The target is a putative bacterial N-acetyltransferase, and the binder is a nanobody. The site combines a loop, the helical stretch that follows it and the face of neighbouring strands. All structures and binding effects described here come from computation, and none has been observed experimentally.

Target sequence: MTARFQDRRGRTVEVRPYRPEDRESLLQMYRTFDPAHRAQGIPPLHPLRLVEWVDLLTREGLNVVAIHAGRVVGHAVLMPERDGAYELAIFVHQDYQGAGIGARLIEAVLQVGRERGVRRVWLTVEPWNTRAIAAYRRAGFRRTAADPWEEVWELTLDAPTDQSCGS

Starting nanobody: EVKLVESGGGLVQPGGSLRLSCAASGSISSLHYLGWYRQTPGKQRDLVADIVGQTRLLYGDSVKGRFTISRDNTKNTVYLQMNSLKPEDTAVYYCYGKRLFSPPYWGQGTQVTVSS

Predicted structure:
């Protein structure tokens, strides 16, 4: 699936599944990422750890990217857990935050998850991150745990509705 | 929430060995990355070793073959065995842990000095 839209600042953004050709642009996005302006997760700061982390996510997870002007400007990933659940994370480069890209990434990665048979998705979010929480609530997540520093939100995905007839 | 406390630093001669320990106040089984960084004055923290995904060991090039990272989940502790120490290994060593997407937890650091 591929979706094109204009963000709130008038930039044309494409959201689509990650491709191996995106690897260097994704690494460059993270190399310029400002952890102080993060929307949710925080990538490793050490260059060797960053490369290993990106390669882990793209190898083992379900990944979507946001593209502007040929460059990756956002990334969403579903990472499998040992119990069959998937952890969701969203990263949007600081120059592109606050423009609706995160919500589009959430929609896209959850759709990839449904198509791949993902049933249980969870995430963590800081309680004061009201924008992210609102986006997760609109996507159907519900809070299942909380402490003063973080909340756990979960979503059960429905099976795909488009099945082959026959038996 | 995880609090990390390092121990085992000190002065050692070149060619010697030292074992660092890092005790955690929370369960280390929830940490996707668990390991050690080091820092010399004026430089960024450099990766020494970590355990990724509970089982995969990763070492920085300068310590590979000389350092060994291990964990004991029953003691909630990670260890760094440092052998064949060189003056270049002199640094403050920090324990760190991180869930896959959360901010890292850092210890206070322990000084390792390799000098004759």
């Amino acid at each position: 699936m591929t979706a094109r839209f204009q963000d709130r600042r008038g930039r044309t953004v494409e959201v689509r599944p990650y491709r191996p050709e995106d690897r260097e642009s994704l690494l460059q996005m993270y190399r310029t990422f400002d952890p102080a302006h993060r929307a949710q997760g925080i990538p490793p700061l050490h260059p060797l750890r960053l490369v290993e982390w990106v390669d882990l996510l793209t190898r083992e997870g379900l990944n979507v990217v946001a593209i502007h002007a040929g460059r990756v400007v956002g990334h969403a990933v579903l990472m499998p857990e040992r119990d069959g659940a998937y952890e969701l994370a969203i990263f949007v480069h600081q120059d592109y935050q606050g423009a609706g890209i995160g919500a589009r990434l959430i929609e896209a990665v959850l759709q990839v998850g449904r198509e791949r048979g993902v049933r249980r998705v969870w995430l963590t979010v800081e309680p004061w991150n009201t924008r992210a929480i609102a986006a997760y609530r609109r996507a159907g997540f519900r809070r299942t745990a909380a402490d003063p520093w973080e909340e756990v939100w979960e979503l059960t995905l429905d099976a795909p509705t488009d099945q082959s007839c026959g038996s | 929430e995880v609090k990390l406390v390092e121990s085992g630093g000190g002065l050692v001669q070149p060619g010697g060995s030292l074992r660092l320990s890092c005790a955690a106040s929370g369960s280390i089984s929830s940490l996707h990355y668990l390991g050690w960084y080091r820092q010399t004055p004026g430089k960024q923290r450099d990766l020494v070793a970590d355990i990724v995904g509970q089982t995969r060991l990763l070492y920085g090039d300068s310590v590979k073959g000389r350092f060994t990272i291990s964990r004991d989940n029953t003691k909630n502790t990670v260890y760094l065995q440092m052998n064949s120490l060189k003056p270049e290994d002199t640094a403050v060593y920090y324990c760190y842990g991180k869930r896959l997407f959360s901010p890292p937890y850092w210890g206070q650091g322990t000084q390792v000095t390799v000098s004759s």

Numbering runs sequentially along each chain, with no antibody scheme. At the start, the binder's CDR3 sets Leu100 and Phe101 against a largely hydrophobic pocket that includes the target's Trp53, Leu57 and Met79. In CDR2, Asp50 and Arg56 pair with the target's Arg49 and Glu52. Each mutant is made from, and compared with, the best design so far, called the reference.

Asparagine in place of Tyr33, in the binder's CDR1, is predicted to weaken binding. The tyrosine rests on the target's Trp53, and the mutant yields no reliable binding mode. A small amide probably cannot replace that ring contact.

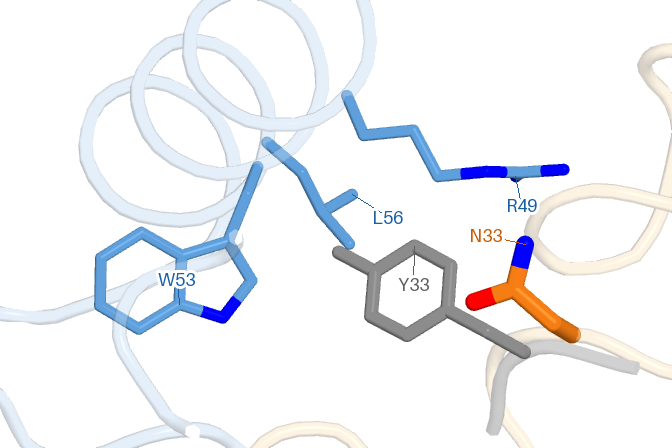
Asparagine in place of Tyr33 near the target's Arg49, Trp53 and Leu56, with the old side chain gray, the new one orange and target residues blue. These views use one predicted model apiece and draw its polar contacts as dashes; the text follows the consensus of the predictions, so the two can differ.

With isoleucine in place of Leu34, also in CDR1, the binder is expected to hold the target less firmly. Leucine makes no lasting target contact, yet the mutant cannot be placed with confidence. The contacts offer no explanation.

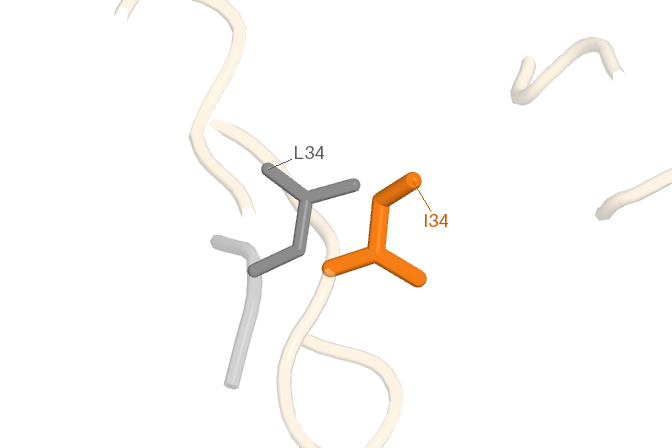
Isoleucine in place of Leu34, with no target residue close enough to draw.

With glutamine in place of Lys98 and glycine in place of Ser102, both in CDR3, the modelled interface becomes stronger. Lysine's hydrogen bond to the backbone of the target's Ile42 goes, and both new residues only graze that loop. Elsewhere, the binder's Tyr96 gains a hydrogen bond to Arg49 and its Val52 meets Glu52. Neither change can be credited alone, and both pass into the new reference.

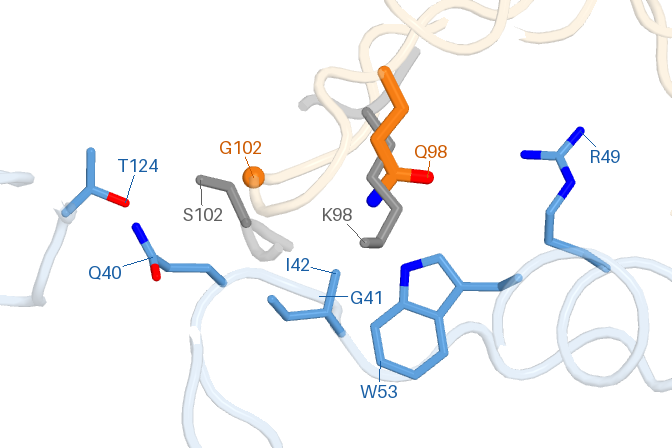
Glutamine in place of Lys98 and glycine in place of Ser102, near the target's Gln40, Gly41, Ile42 and Arg49.

Phenylalanine in place of Tyr33 strengthens predicted binding. The ring still lies against the target's Arg49 and Trp53, giving up only the hydroxyl's hydrogen bond to Glu52. Meanwhile the binder's Gln98 bonds to Arg49, and its Arg99 adds a salt bridge to Glu87. The ring appears to be the useful part, and Phe33 joins the reference.

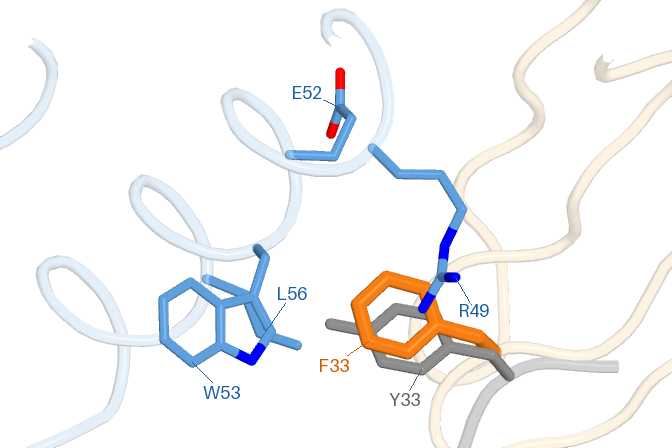
Phenylalanine in place of Tyr33, near the target's Arg49, Glu52 and Trp53.

With lysine back in place of Gln98, the binder is predicted to hold the target far less firmly. Glutamine hydrogen-bonds to the target's Arg49, whereas the mutant finds no convincing position. A positive charge near that arginine is plausibly unwelcome in this background.

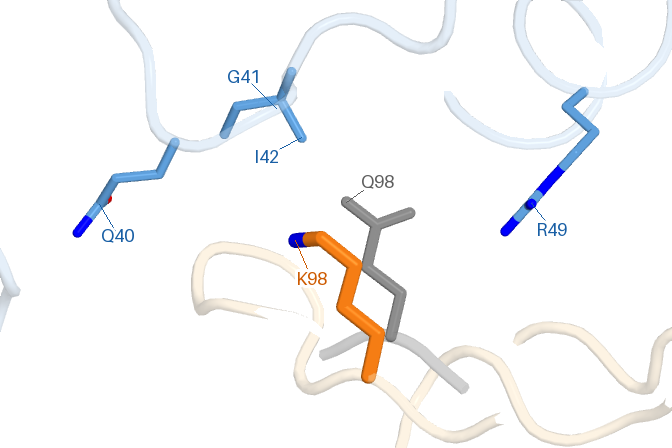
Lysine in place of Gln98, near the target's Gly41, Ile42 and Arg49.

With tryptophan in place of Phe101, the computed interface becomes weaker. The indole keeps phenylalanine's pocket contacts and adds a hydrogen bond to the target's Glu87, but the binder's Arg99 loses its salt bridges to Glu87 and Glu150. The larger ring may fit only at its neighbour's expense.

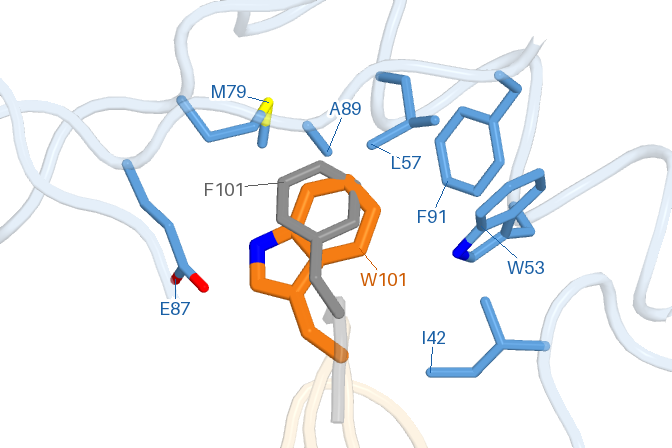
Tryptophan in place of Phe101, among the target's Trp53, Leu57, Met79, Glu87 and Phe91.

Arginine in place of Gln98, together with lysine in place of Phe101, is predicted to weaken binding greatly. The binder shifts, and Arg98 bonds to the target's Ile42 backbone instead of Arg49. Lys101 leaves Trp53, Leu57, Val77 and Met79 for hydrogen bonds to Tyr136 and the Thr124 backbone. These seem poor compensation for the hydrophobic packing, though the two changes cannot be separated.

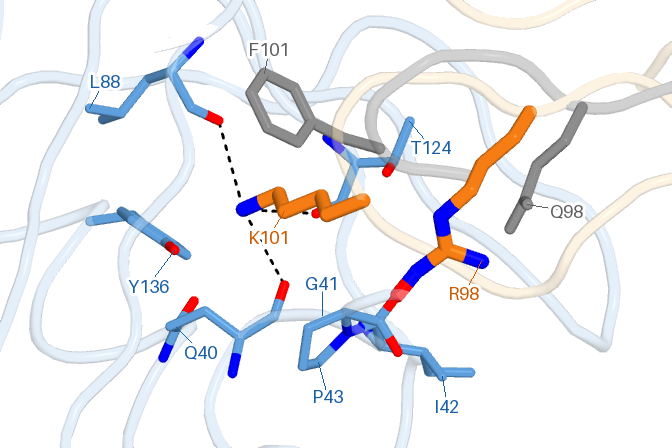
Arginine in place of Gln98 and lysine in place of Phe101, near the target's Ile42, Thr124 and Tyr136.

With tyrosines in place of both His32 and Phe33, the modelled binder holds the target less firmly. Tyr32 settles on the target's Leu56, which histidine only brushes, and Tyr33 recovers its bond to Glu52. However, the binder's Gln98 and Tyr96 lose touch with Arg49. This fits the earlier preference for phenylalanine at 33 and leaves the effect of Tyr32 unknown.

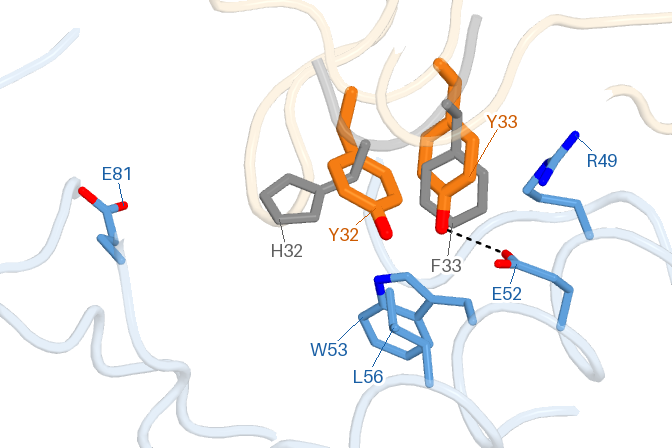
Tyrosines in place of His32 and Phe33, near the target's Arg49, Glu52, Trp53 and Leu56.

With glutamate in place of Phe33, the predicted interface becomes much weaker. The acid forms a salt bridge with the target's Arg49 but abandons Trp53, and the binder's Gln98 loses its hydrogen bond. A charge pair is apparently no substitute for the ring.

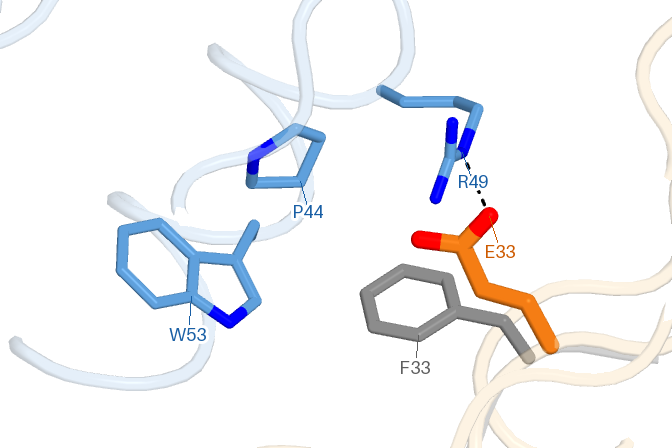
Glutamate in place of Phe33, near the target's Pro44, Arg49 and Trp53.

Threonine in place of Phe101 sharply weakens computed binding. Phenylalanine reaches across the pocket from the target's Trp53 to Phe91, while the mutant gives no dependable complex. Threonine is probably too short and polar to fill the space.

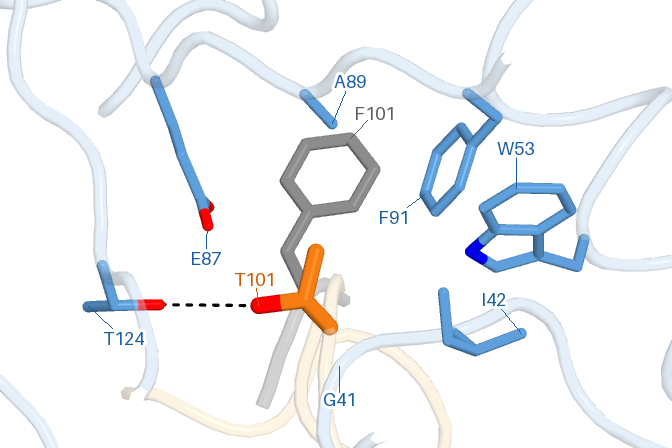
Threonine in place of Phe101, near the target's Trp53, Glu87, Ala89 and Phe91.

With isoleucine in place of Phe101, the binder is expected to hold the target much less firmly. Again no credible arrangement emerges. Since isoleucine is hydrophobic, the pocket seems also to need the reach and flat shape of a ring.

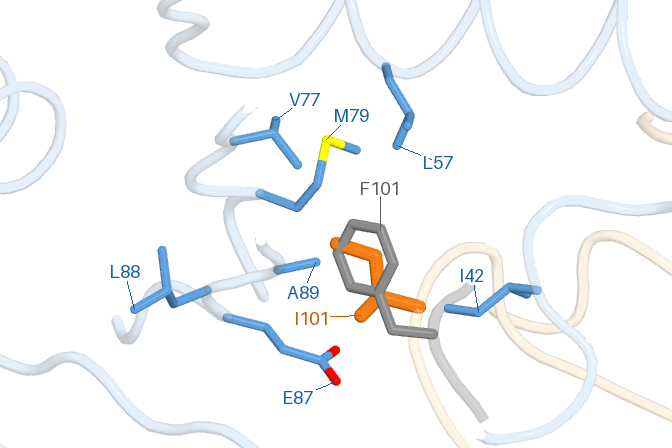
Isoleucine in place of Phe101, near the target's Leu57, Val77, Met79 and Ala89.

With leucine in place of Phe33 and alanine in place of Leu100, the modelled interface becomes weaker. Leu33 touches the target's Leu56 instead of Arg49 and Trp53. Ala100 keeps the backbone hydrogen bond to Trp53 and the Met79 contact, but no longer reaches Leu57. The salt bridges from the binder's Asp50 and Arg56 also go. Either smaller side chain could be responsible.

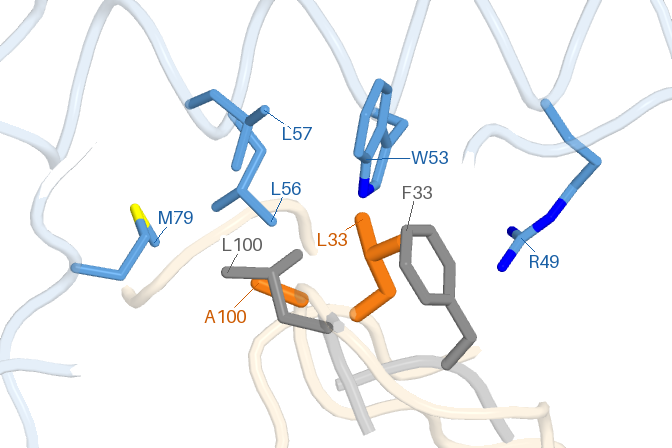
Leucine in place of Phe33 and alanine in place of Leu100, near the target's Trp53, Leu56, Leu57 and Met79.

Glutamate in place of Asp50, with tyrosine in place of Arg99, is predicted to weaken binding severely, and the binder's placement becomes uncertain. In the reference, Asp50 pairs with the target's Arg49, and Arg99 with Glu87 and Glu150. Tyrosine cannot make salt bridges and glutamate lengthens the acid, so both pairings may suffer.

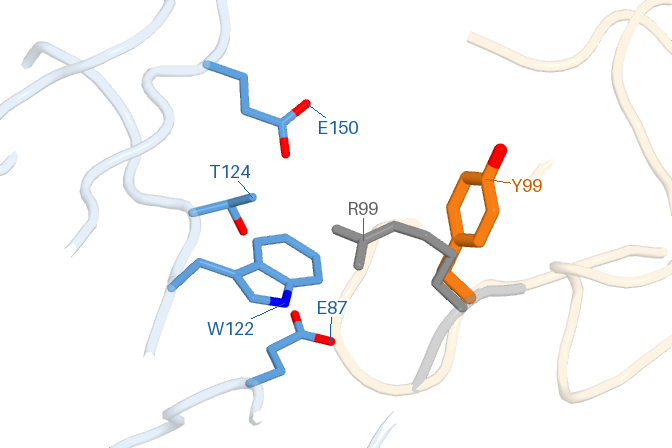
Tyrosine in place of Arg99, near the target's Glu87, Trp122, Thr124 and Glu150.

With glutamine in place of Phe33 and isoleucine in place of Phe101, the computed hold on the target is far looser. Both rings that meet the target's Trp53 are gone, and no trustworthy binding mode remains. Ile101 alone does much the same, so little can be learned about Gln33.

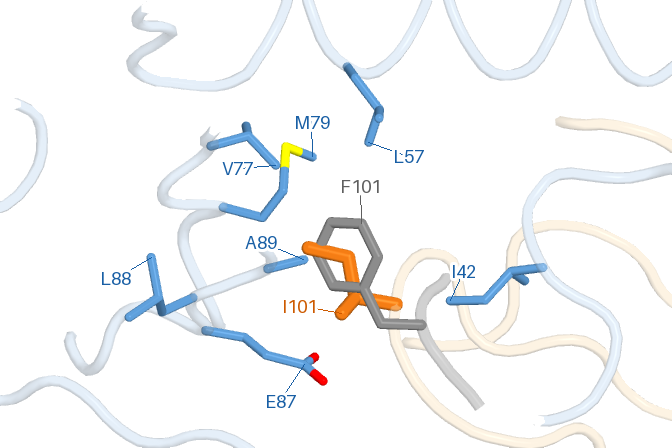
Isoleucine in place of Phe101, near the target's Ile42, Leu57, Val77 and Met79.

With glutamate in place of Gln54, in CDR2, the predicted interface is neither appreciably stronger nor weaker. Glutamine only skims the target's Arg82, and glutamate forms no lasting contact despite its complementary charge. The position seems peripheral, and the reference keeps Gln54.

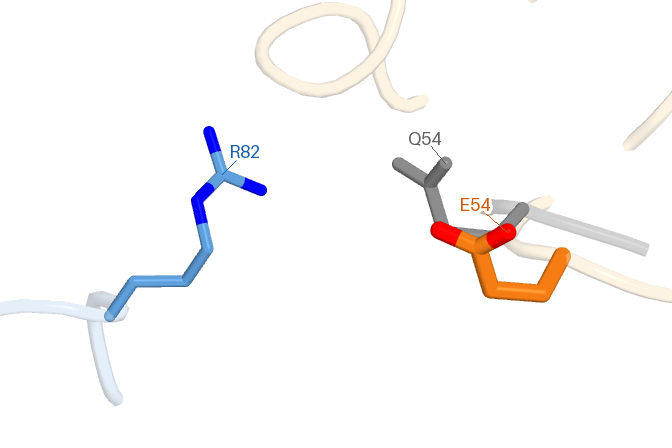
Glutamate in place of Gln54, near the target's Arg82.

Threonine in place of Asp50, with tryptophan in place of Leu100, weakens modelled binding. Threonine gives up the salt bridge to the target's Arg49. Tryptophan keeps the backbone bond to Trp53 and the Met79 contact, but trades Leu57 for Leu56. The cost could come from either change.

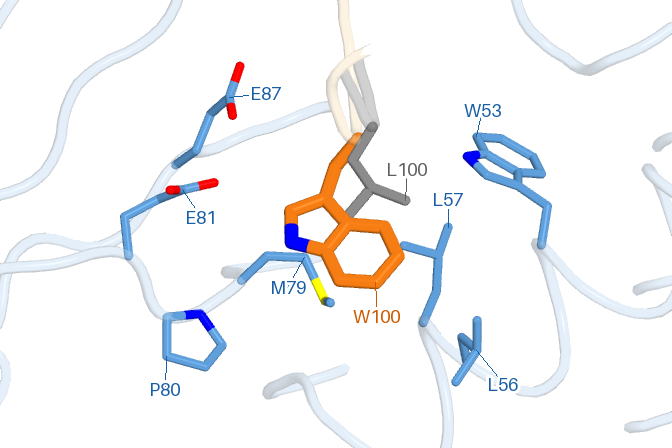
Tryptophan in place of Leu100, near the target's Trp53, Leu56, Leu57 and Met79.

With tyrosine in place of Pro104, in CDR3, the binder is predicted to hold the target less firmly. Tyrosine lies against the target's Gly41, which proline hardly reaches, so the contacts do not explain the loss. Proline may help to shape the binder's loop.

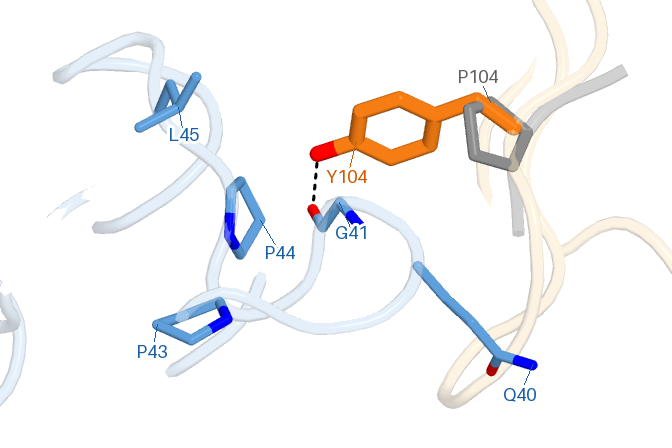
Tyrosine in place of Pro104, near the target's Gln40, Gly41 and Pro44.

With alanine in place of Val52, in CDR2, the predicted interface becomes much stronger. Valine only grazes the target's Glu52 and Leu56, whereas alanine sits against Arg49 as the binder shifts. The binder's Phe33 now reaches Pro44, and its Arg56 gains a backbone hydrogen bond to Arg49, despite their like charges. Tyr96 and Gln98 release Arg49, with Gln98 bonding to the Ile42 backbone instead. The smaller side chain probably lets CDR2 settle closer to the helix, and the change is kept.

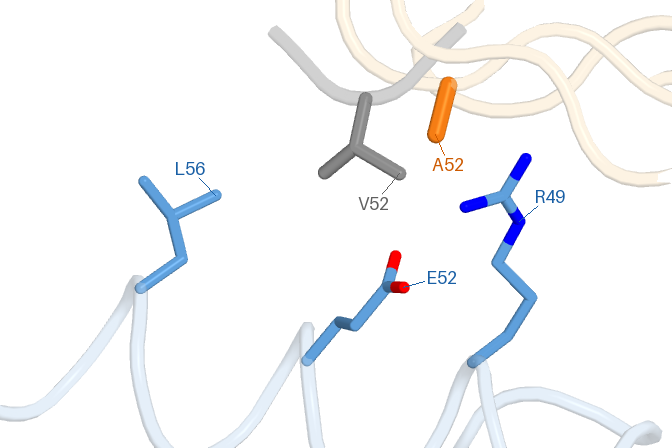
Alanine in place of Val52, near the target's Arg49, Glu52 and Leu56.

This mutant is the best design overall. It carries Phe33, Ala52, Gln98 and Gly102, has a confidently modelled interface, and is predicted to bind far better than the starting nanobody.

Final nanobody: EVKLVESGGGLVQPGGSLRLSCAASGSISSLHFLGWYRQTPGKQRDLVADIAGQTRLLYGDSVKGRFTISRDNTKNTVYLQMNSLKPEDTAVYYCYGQRLFGPPYWGQGTQVTVSS

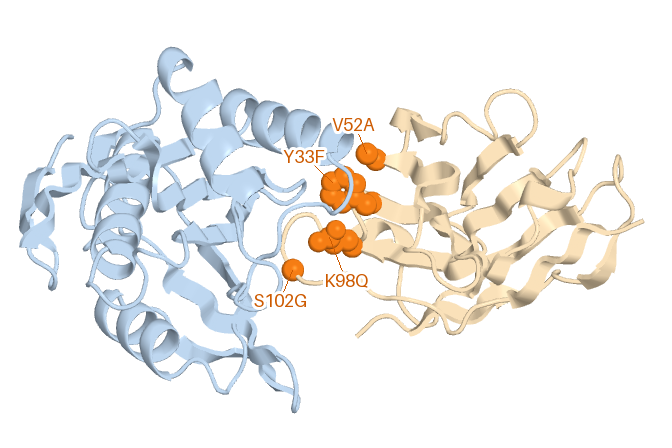
The final complex, with the target pale blue, the binder pale orange and side chains that differ from the start as orange spheres.

For this target, the predictions favor phenylalanine at binder position 101, in the pocket lined by the target's Trp53, Leu57, Val77, Met79, Ala89 and Phe91, and another at 33, against Pro44, Arg49 and Trp53. They favor a small side chain at 52, close to Arg49, and neutral glutamine at 98, here accompanied by Gly102. Leu100 on Leu57 and Met79, Asp50 paired with Arg49, and Arg99 paired with Glu87 and Glu150 all look worth keeping, although each is changed only in combination.

The predictions argue against a larger or non-aromatic side chain at 101, polar replacements at 33, restoring a positive charge at 98, and disturbing Leu34 or Pro104. An added hydrogen bond or salt bridge does not appear to pay when it costs ring packing or existing charge pairs.